# Substitutions in an antibody Fv against a cAMP-binding protein

The surface covered by the binder was a patch of β-strands and adjoining loops on a cAMP-binding protein from Pseudomonadota, with both nonpolar and charged side chains. All structures and outcomes below were predicted computationally, and none was tested by experiment.

Target sequence, possibly one domain of the protein: MTPVAIHDRHVDNLPGLDYEKFKAGAEIFREGRPGHKAYIVHSGLVEISKVSPTGECVIGYIGAGEIFGEMAPIDEEPRMASARALRDTVCVVVPEDLFRKKVEGAEPFVRDLLQVLVQALRSVSDRLN

Starting Fv: VH: EVKLQESGPGLVAPSQSLSITCTVSGFSLTFVMLNWVRQPPGKGLEWLGMIWGDDDRDYNSALKSRLSISKDNSKSQVFLKMNSLQTDDTARYYCARTDYKLAPGSMDYWGQGTSVTVSS VL: DIELTQSPASLAVSLGQRATISCRASKSLSSRSGKLMFWYQQKPGQPPKLLIYLASKRASGVPDRFWGSGSGTDFTLNIHPVEEEDAATYYCQHFNGVTVTFGAGTKLEIK

A model of the two together, with the target as the first chain:
Amino acid sequence: MTPVAIHDRHVDNLPGLDYEKFKAGAEIFREGRPGHKAYIVHSGLVEISKVSPTGECVIGYIGAGEIFGEMAPIDEEPRMASARALRDTVCVVVPEDLFRKKVEGAEPFVRDLLQVLVQALRSVSDRLN
Amino acid sequence: EVKLQESGPGLVAPSQSLSITCTVSGFSLTFVMLNWVRQPPGKGLEWLGMIWGDDDRDYNSALKSRLSISKDNSKSQVFLKMNSLQTDDTARYYCARTDYKLAPGSMDYWGQGTSVTVSS
Amino acid sequence: DIELTQSPASLAVSLGQRATISCRASKSLSSRSGKLMFWYQQKPGQPPKLLIYLASKRASGVPDRFWGSGSGTDFTLNIHPVEEEDAATYYCQHFNGVTVTFGAGTKLEIK
Repeated sequence: MTPVAIHDRHVDNLPGLDYEKFKAGAEIFREGRPGHKAYIVHSGLVEISKVSPTGECVIGYIGAGEIFGEMAPIDEEPRMASARALRDTVCVVVPEDLFRKKVEGAEPFVRDLLQVLVQALRSVSDRLN
Repeated sequence: EVKLQESGPGLVAPSQSLSITCTVSGFSLTFVMLNWVRQPPGKGLEWLGMIWGDDDRDYNSALKSRLSISKDNSKSQVFLKMNSLQTDDTARYYCARTDYKLAPGSMDYWGQGTSVTVSS
Repeated sequence: DIELTQSPASLAVSLGQRATISCRASKSLSSRSGKLMFWYQQKPGQPPKLLIYLASKRASGVPDRFWGSGSGTDFTLNIHPVEEEDAATYYCQHFNGVTVTFGAGTKLEIK
């Protein structure tokens, strides 16, 4: 059994999901601003950056099938980094209220596990800076 | 161990088509980009195109009308097809991996290349 | 698409001296686009080897005597001190998010 992967580049026809398109160079969100959406890259490439003493520093790249921007709607902290489309990019949008309803409806063990994983990911990301 | 190996026809007549296979191991084609680059004898490198993990393709604009790149993830193979060969298509053809986590556009692993001669 | 002009086409450098190889873009690159500049070393009979990525970062196993710098239209690869094994052809490369461009190459010889 092969699951329908988020890697499928034909996201335009996925029922019940919103998507957003970003032209190359477009800012998707900015470090320090409130964040309400998570994004899954359907096609394209996203550049993640943070401000450092020497200016803006690229800290990672997010490709098709990968999620980004997920921490702000989970822990309700501001965006920890900026995101910008490096090339024309199509994302599936996961709005905060849909995400929150799914988390609230999960078994308590699953909810607790998600919080642990988010904290672990944020800790690892902070050390990479 | 990351490995790339090109396999091609060696000698091809003018006006015919070229087909080259890149077989990879030690990584998944789903999470990288794969490039085709050629080098005519005694000359520099020329990028031909690439296929992305999501099957999107980009081609050298001057050659785009003659090129087709495809892949088979289950066989760990990437394919280059070039139509309407001329003698100036004689070159060594390489496949090269881009791990965009390192940097998009970098080519961190290369095959040894396969020599293609276009001659009557 | 941009064009990359490498200079010089060839140079000969004494052991222990400094080699500087230039790569000039046909139009000024923004700060972000200019970071997608790469350098390769190619010895005869071998495929190219990545030396520098993101304009200034050394690839794994590349010694400190290699470094890249530059912005706008002007990018350089520096080798100091030059050693015998550095005899090779060096290529710059840019990625604009869609297409890849290589420079024509610079052949380094040890005199």

Heavy- and light-chain residues carry the prefixes H: and L:, and unprefixed residues belong to the target. Numbering is sequential along each chain. Each variant was made from, and compared with, the parent sequence, meaning the best design up to that point.

## 1. H:K101I

H:K101I made the binder's predicted binding worse. The substitution replaced a flexible, positively charged side chain in CDR-H3 with a branched hydrophobic one. Neither design could be placed on the target with confidence, so no contact could explain the drop. H:Lys101 was kept.

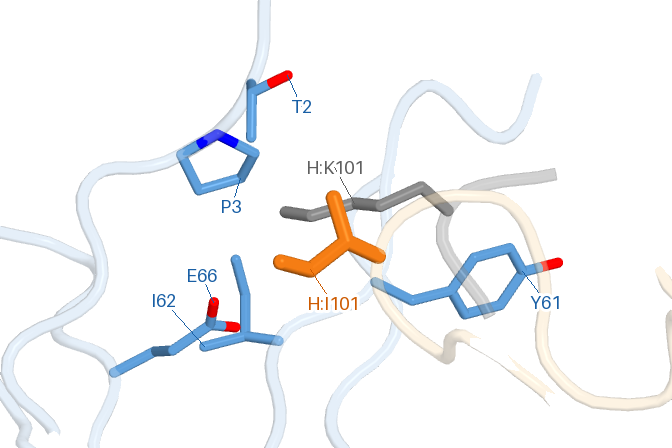
H:K101I near target Tyr61, Ile62 and Glu66, with the old side chain gray, the new one orange and target residues blue. Each close-up shows one of several predicted models, with close polar atoms joined by dashes; the description keeps to bonds found in a majority of the models.

## 2. L:R32H and L:L36Y

Against the parent sequence, the variant with L:R32H and L:L36Y won on predicted affinity. A defined binding pose appeared where there had been none. In CDR-L1, L:His32 hydrogen-bonded to Glu47 and rested against Arg84. L:Tyr36 hydrogen-bonded to Glu47 and Tyr61 and packed against Tyr61 and Leu86.

Tyrosine plausibly suited this mixed surface because its ring can cover nonpolar groups while its hydroxyl reaches polar ones. The two substitutions could not be credited separately, and both were carried forward.

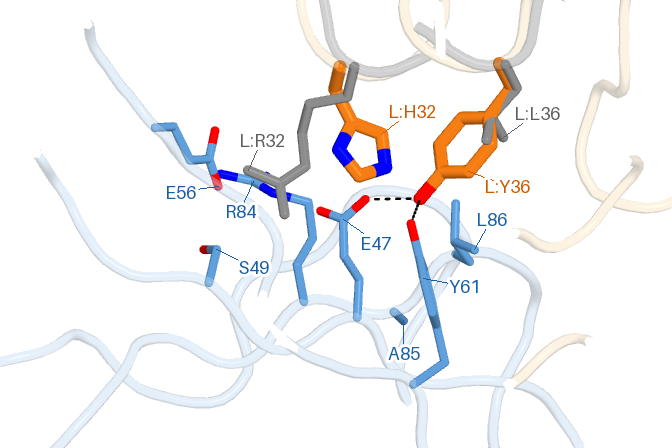
L:R32H and L:L36Y with target Glu47, Tyr61, Arg84 and Leu86.

## 3. H:Y100L and H:P104L

H:Y100L and H:P104L were tried together, and modelled binding dropped sharply. In the parent's CDR-H3, H:Tyr100 had packed against Leu45 and Gly63 and hydrogen-bonded to Glu66, while H:Pro104 had lain against Leu45, Tyr61 and Leu86. The variant had no reliable pose. Leucine kept both positions hydrophobic, which suggested that ring shape, the hydroxyl or proline's restraint on the backbone mattered too. The parent was retained.

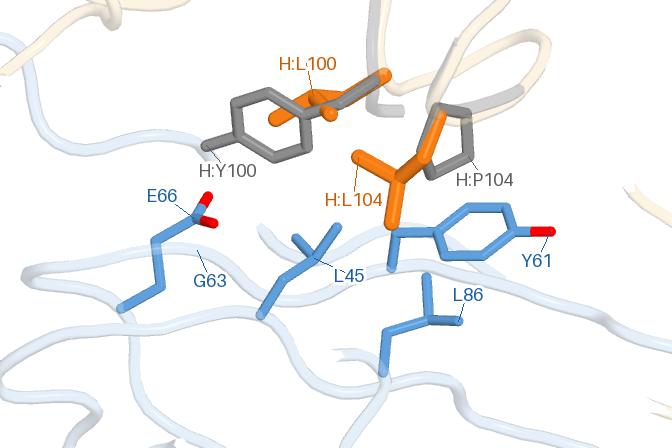
H:Y100L and H:P104L laid onto the parent's pose, with target Leu45, Tyr61, Glu66 and Leu86.

## 4. L:V98D

Put simply, L:V98D was predicted to make the binder stick more tightly. This CDR-L3 position only grazed Arg87, both as valine and as aspartate. The substitution put a negative charge near a positive one, but the contacts themselves did not account for the gain. L:Asp98 joined the parent sequence.

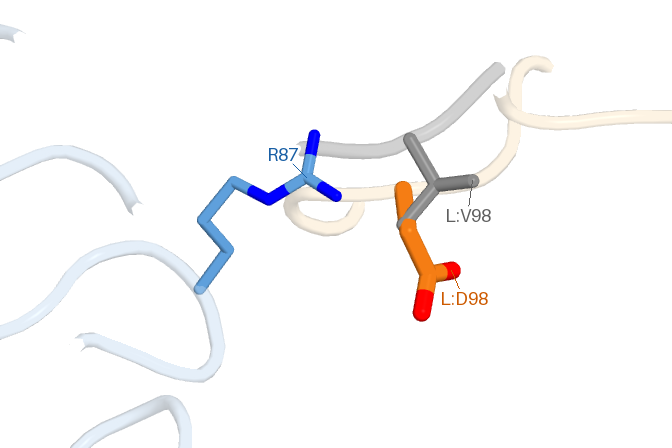
L:V98D beside target Arg87.

## 5. H:D54R and L:L54Y

With H:D54R and L:L54Y, the binder held the target far less firmly in the model. H:Arg54 in CDR-H2 packed against Ala64, as the aspartate had. L:Tyr54 in CDR-L2 packed against and hydrogen-bonded to Tyr61, which the leucine had only brushed. Elsewhere, L:His32 gained a hydrogen bond to Glu47, and a salt bridge to Arg87 was lost from H:Asp56 and gained by L:Asp98.

These contacts did not explain so large a loss. Repulsion between H:Arg54 and nearby Arg9 was one possibility, but neither substitution was isolated. Both were discarded.

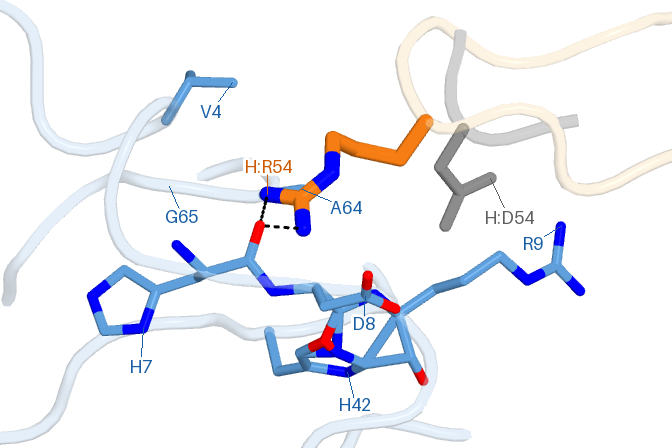
H:D54R with target Arg9, His42 and Ala64.

## 6. H:Y100V, L:Y36A and L:F95L

The variant combining H:Y100V, L:Y36A and L:F95L was expected to bind much less tightly than the parent sequence. It removed the aromatic ring that lay on Leu45 and Gly63, along with the tyrosine that engaged Glu47, Tyr61 and Leu86. L:Phe95 in CDR-L3 had made only slight contact with Leu86. No dependable pose remained, probably because the smaller side chains could not replace the tyrosines, though individual effects were unresolved. None was kept.

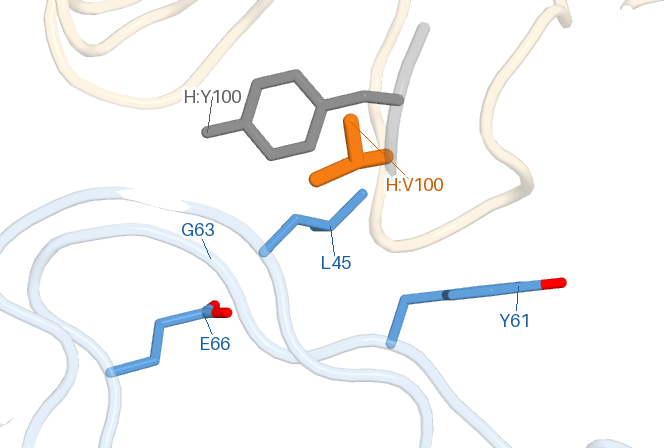
H:Y100V with target Leu45, Tyr61, Gly63 and Glu66.

## 7. L:V100I

L:V100I left predicted binding about the same. Neither side chain at this CDR-L3 position made steady contact with the target, so the extra methylene apparently had nothing to engage. L:Asp98 gained a salt bridge to Arg87, with no clear benefit. The parent was unchanged.

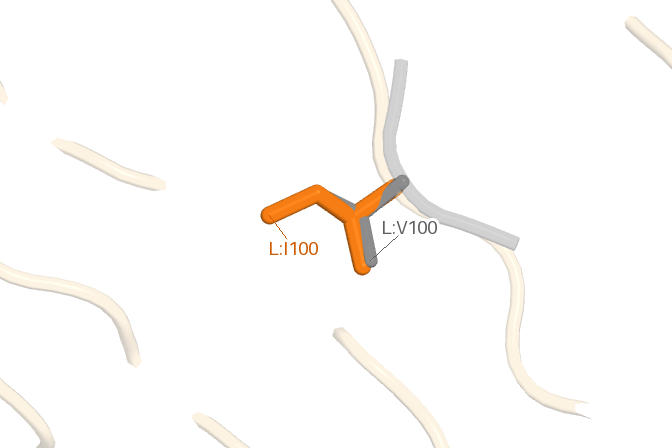
L:V100I, with no target residue close enough to be drawn.

## 8. H:D58E, H:Y100M and H:L102P

The H:D58E, H:Y100M and H:L102P variant lost heavily to the parent sequence on computed affinity, and its pose became uncertain. In the parent, H:Asp58 in CDR-H2 had formed a salt bridge with Arg87, H:Tyr100 had covered Leu45 and Gly63, and H:Leu102 had skimmed Tyr61. Methionine lacks tyrosine's flat ring, and a new proline could have bent CDR-H3, but the cause was not isolated. The variant was set aside.

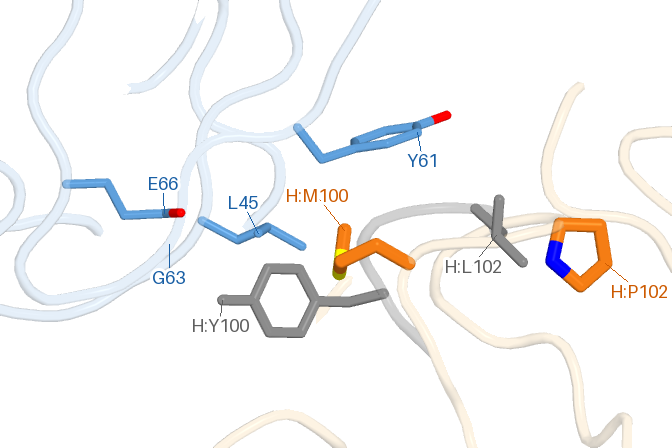
H:Y100M and H:L102P laid onto the parent's pose, with target Leu45, Tyr61, Gly63 and Glu66.

## 9. H:D58E, L:Y36F and L:L54I

When H:D58E, L:Y36F and L:L54I were tried, binding dropped, according to the model. H:Glu58 preserved the salt bridge with Arg87, and L:Ile54 stayed at the fringe of Tyr61. L:Phe36 still packed against Tyr61 and Leu86 but, lacking a hydroxyl, lost the hydrogen bonds to Glu47 and Tyr61.

Packing of H:Trp52 on Leu45 and H:Pro104 on Leu86 also disappeared, as did a hydrogen bond from L:His32 to Glu56. In exchange, H:Tyr100 reached Tyr61 and L:Asp98 paired with Arg87. The missing hydroxyl was a likely contributor, though it was not tested alone. The parent stayed in place.

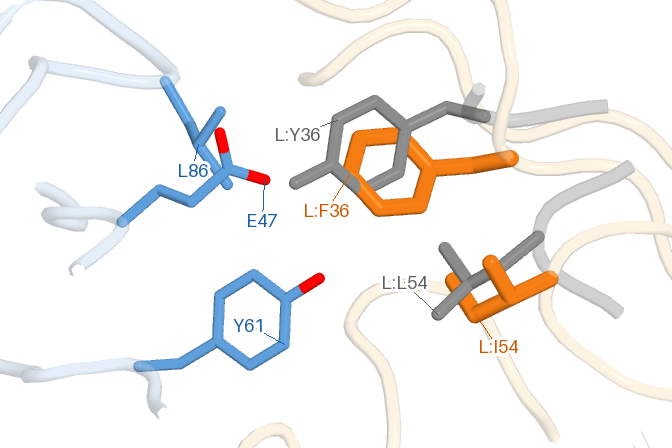
L:Y36F and L:L54I with target Glu47, Tyr61 and Leu86.

## 10. H:D54W

H:D54W made the binder stick more tightly in the prediction. Aspartate had packed against Ala64 alone, whereas tryptophan covered Gly63 as well. Such small residues leave the backbone accessible, which probably suited a broad, flat ring. L:Asp98 took up a salt bridge to Arg87 as H:Asp56 lost its own, and L:His32 lost its hydrogen bond to Glu56. H:Trp54 was carried forward.

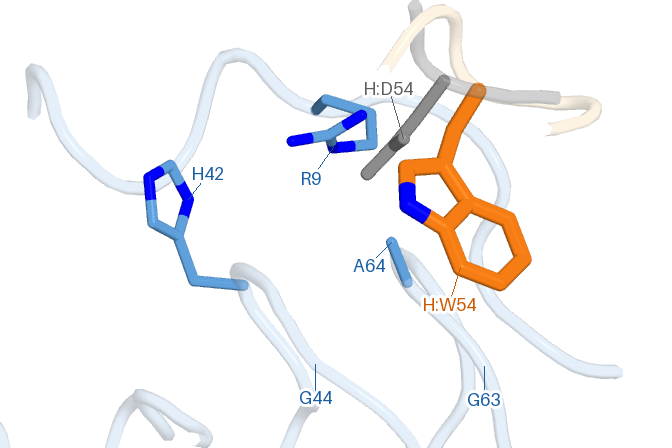
H:D54W with target Arg9, His42, Gly63 and Ala64.

## 11. H:P104S

With H:P104S, the modelled hold on the target was much weaker. Proline had packed against Leu45 and Tyr61, and with serine the binder could no longer be confidently positioned. This substitution alone was enough, suggesting that proline's nonpolar ring, its stiffening of CDR-H3, or both were needed. H:Pro104 was retained.

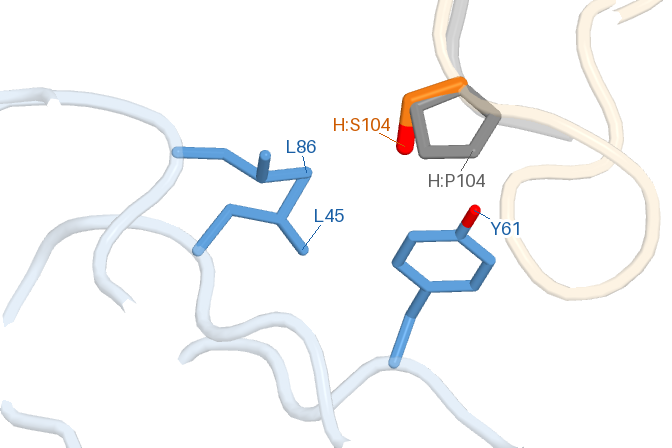
H:P104S laid onto the parent's pose, with target Leu45, Tyr61 and Leu86.

## 12. H:D56E and L:D98R

The variant with H:D56E and L:D98R was expected to bind about as well as the parent sequence. L:Asp98 had packed against Arg87 and formed a salt bridge with it, whereas L:Arg98 scarcely reached it. In CDR-H2, the longer H:Glu56 formed a salt bridge with Arg87 where aspartate had made no lasting contact. One ion pair may have compensated for the other. Neither substitution was adopted.

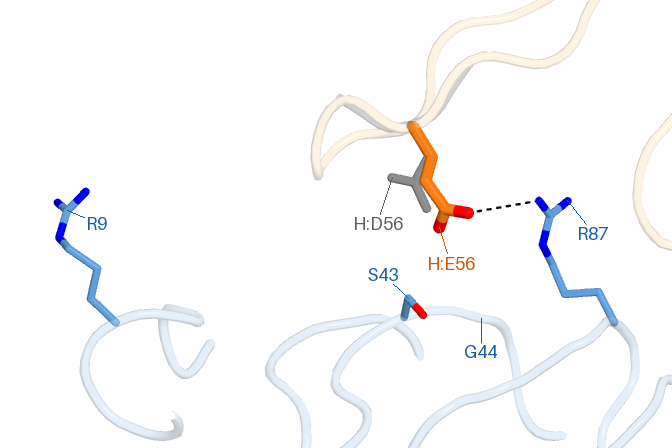
H:D56E with target Arg9, Gly44 and Arg87.

## 13. H:M33T, H:D56Q and H:L102I

Together, H:M33T, H:D56Q and H:L102I improved predicted binding. H:Thr33 in CDR-H1, like the methionine before it, had no steady target contact. H:Gln56 made new but light contact with Gly44 and Arg87, and H:Ile102 remained marginal to Tyr61.

L:His32 regained its hydrogen bond to Glu56. However, H:Trp52 lost packing on Arg87, H:Tyr100 lost packing on Gly63, and L:Asp98 lost its salt bridge. The contacts gave no clear reason for the improvement, and all three substitutions were carried forward as a set.

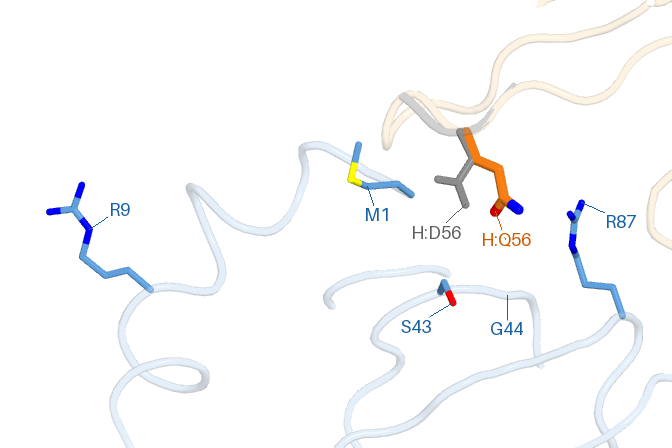
H:D56Q with target Arg9, Gly44 and Arg87.

## 14. L:A55L

The L:A55L variant roughly tied with the parent sequence on predicted affinity. Neither alanine nor leucine at this CDR-L2 position touched the target consistently, so the added bulk presumably fell outside the interface. L:Ala55 was kept.

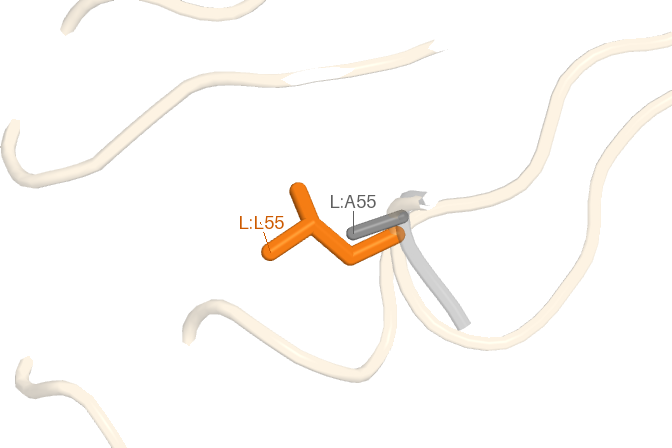
L:A55L, with no target residue near enough to be shown.

## 15. H:P104Y

H:P104Y was tried, and computed binding fell steeply. Proline's packing against Leu45 and Tyr61 gave way to an unresolved pose. Since both small serine and large tyrosine had this effect, the position probably depended on proline's particular shape or backbone constraint. The parent was retained.

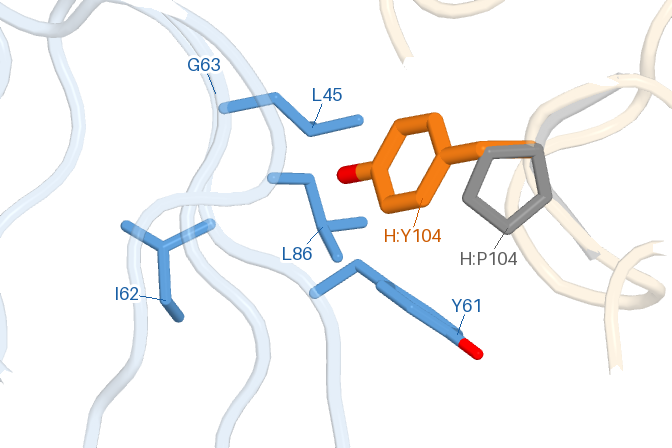
H:P104Y laid onto the parent's pose, with target Leu45, Tyr61 and Leu86.

## The final design and what the target favored

The best design was variant 13, which carried H:M33T, H:D54W, H:D56Q, H:L102I, L:R32H, L:L36Y and L:V98D. It was predicted to bind far better than the starting Fv, with a confidently modelled interface.

Final Fv: VH: EVKLQESGPGLVAPSQSLSITCTVSGFSLTFVTLNWVRQPPGKGLEWLGMIWGWDQRDYNSALKSRLSISKDNSKSQVFLKMNSLQTDDTARYYCARTDYKIAPGSMDYWGQGTSVTVSS VL: DIELTQSPASLAVSLGQRATISCRASKSLSSHSGKYMFWYQQKPGQPPKLLIYLASKRASGVPDRFWGSGSGTDFTLNIHPVEEEDAATYYCQHFNGDTVTFGAGTKLEIK

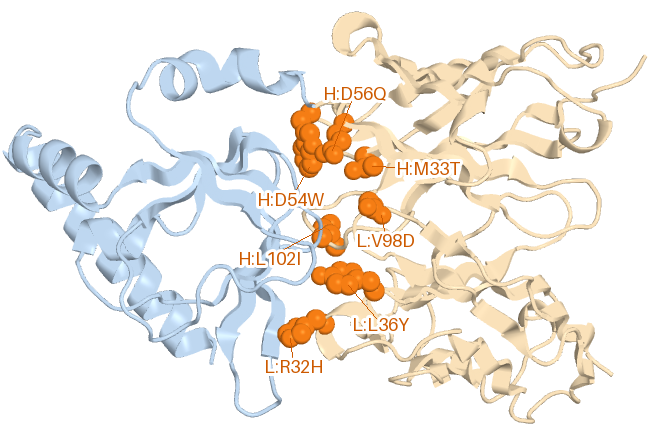
The final complex, with the target pale blue, the binder pale orange and side chains that differ from the start as orange spheres.

The predictions favored rings over the patch formed by Leu45, Tyr61 and Leu86. H:Trp52 and H:Tyr100 packed against Leu45, H:Pro104 against Leu45 and Tyr61, and L:Tyr36 against Tyr61 and Leu86. Next to this patch, Gly63 and Ala64 suited a broad aromatic side chain, supplied by H:Trp54.

Around these rings, the modelled interface used complementary charges and hydrogen bonds. H:Lys101 paired with Glu66 and bonded to the Tyr61 backbone, which may explain why isoleucine fared worse there. L:Lys35 paired with Glu47, and L:Tyr36 hydrogen-bonded to Glu47 and Tyr61. L:His32 bonded to Glu56 and Arg84 and packed against the latter. Arg87 took a salt bridge from H:Asp58 and a backbone hydrogen bond from L:Gly97, while its pairing with H:Asp56 or L:Asp98 came and went without tracking the outcome.

The predictions argued most directly against replacing H:Pro104 or putting isoleucine in place of H:Lys101. Variants that replaced H:Tyr100 or L:Tyr36, or introduced H:Arg54, also fared worse, although always alongside other substitutions. Extra hydrophobic bulk at L:Val100 or L:Ala55, away from steady target contact, brought no predicted benefit.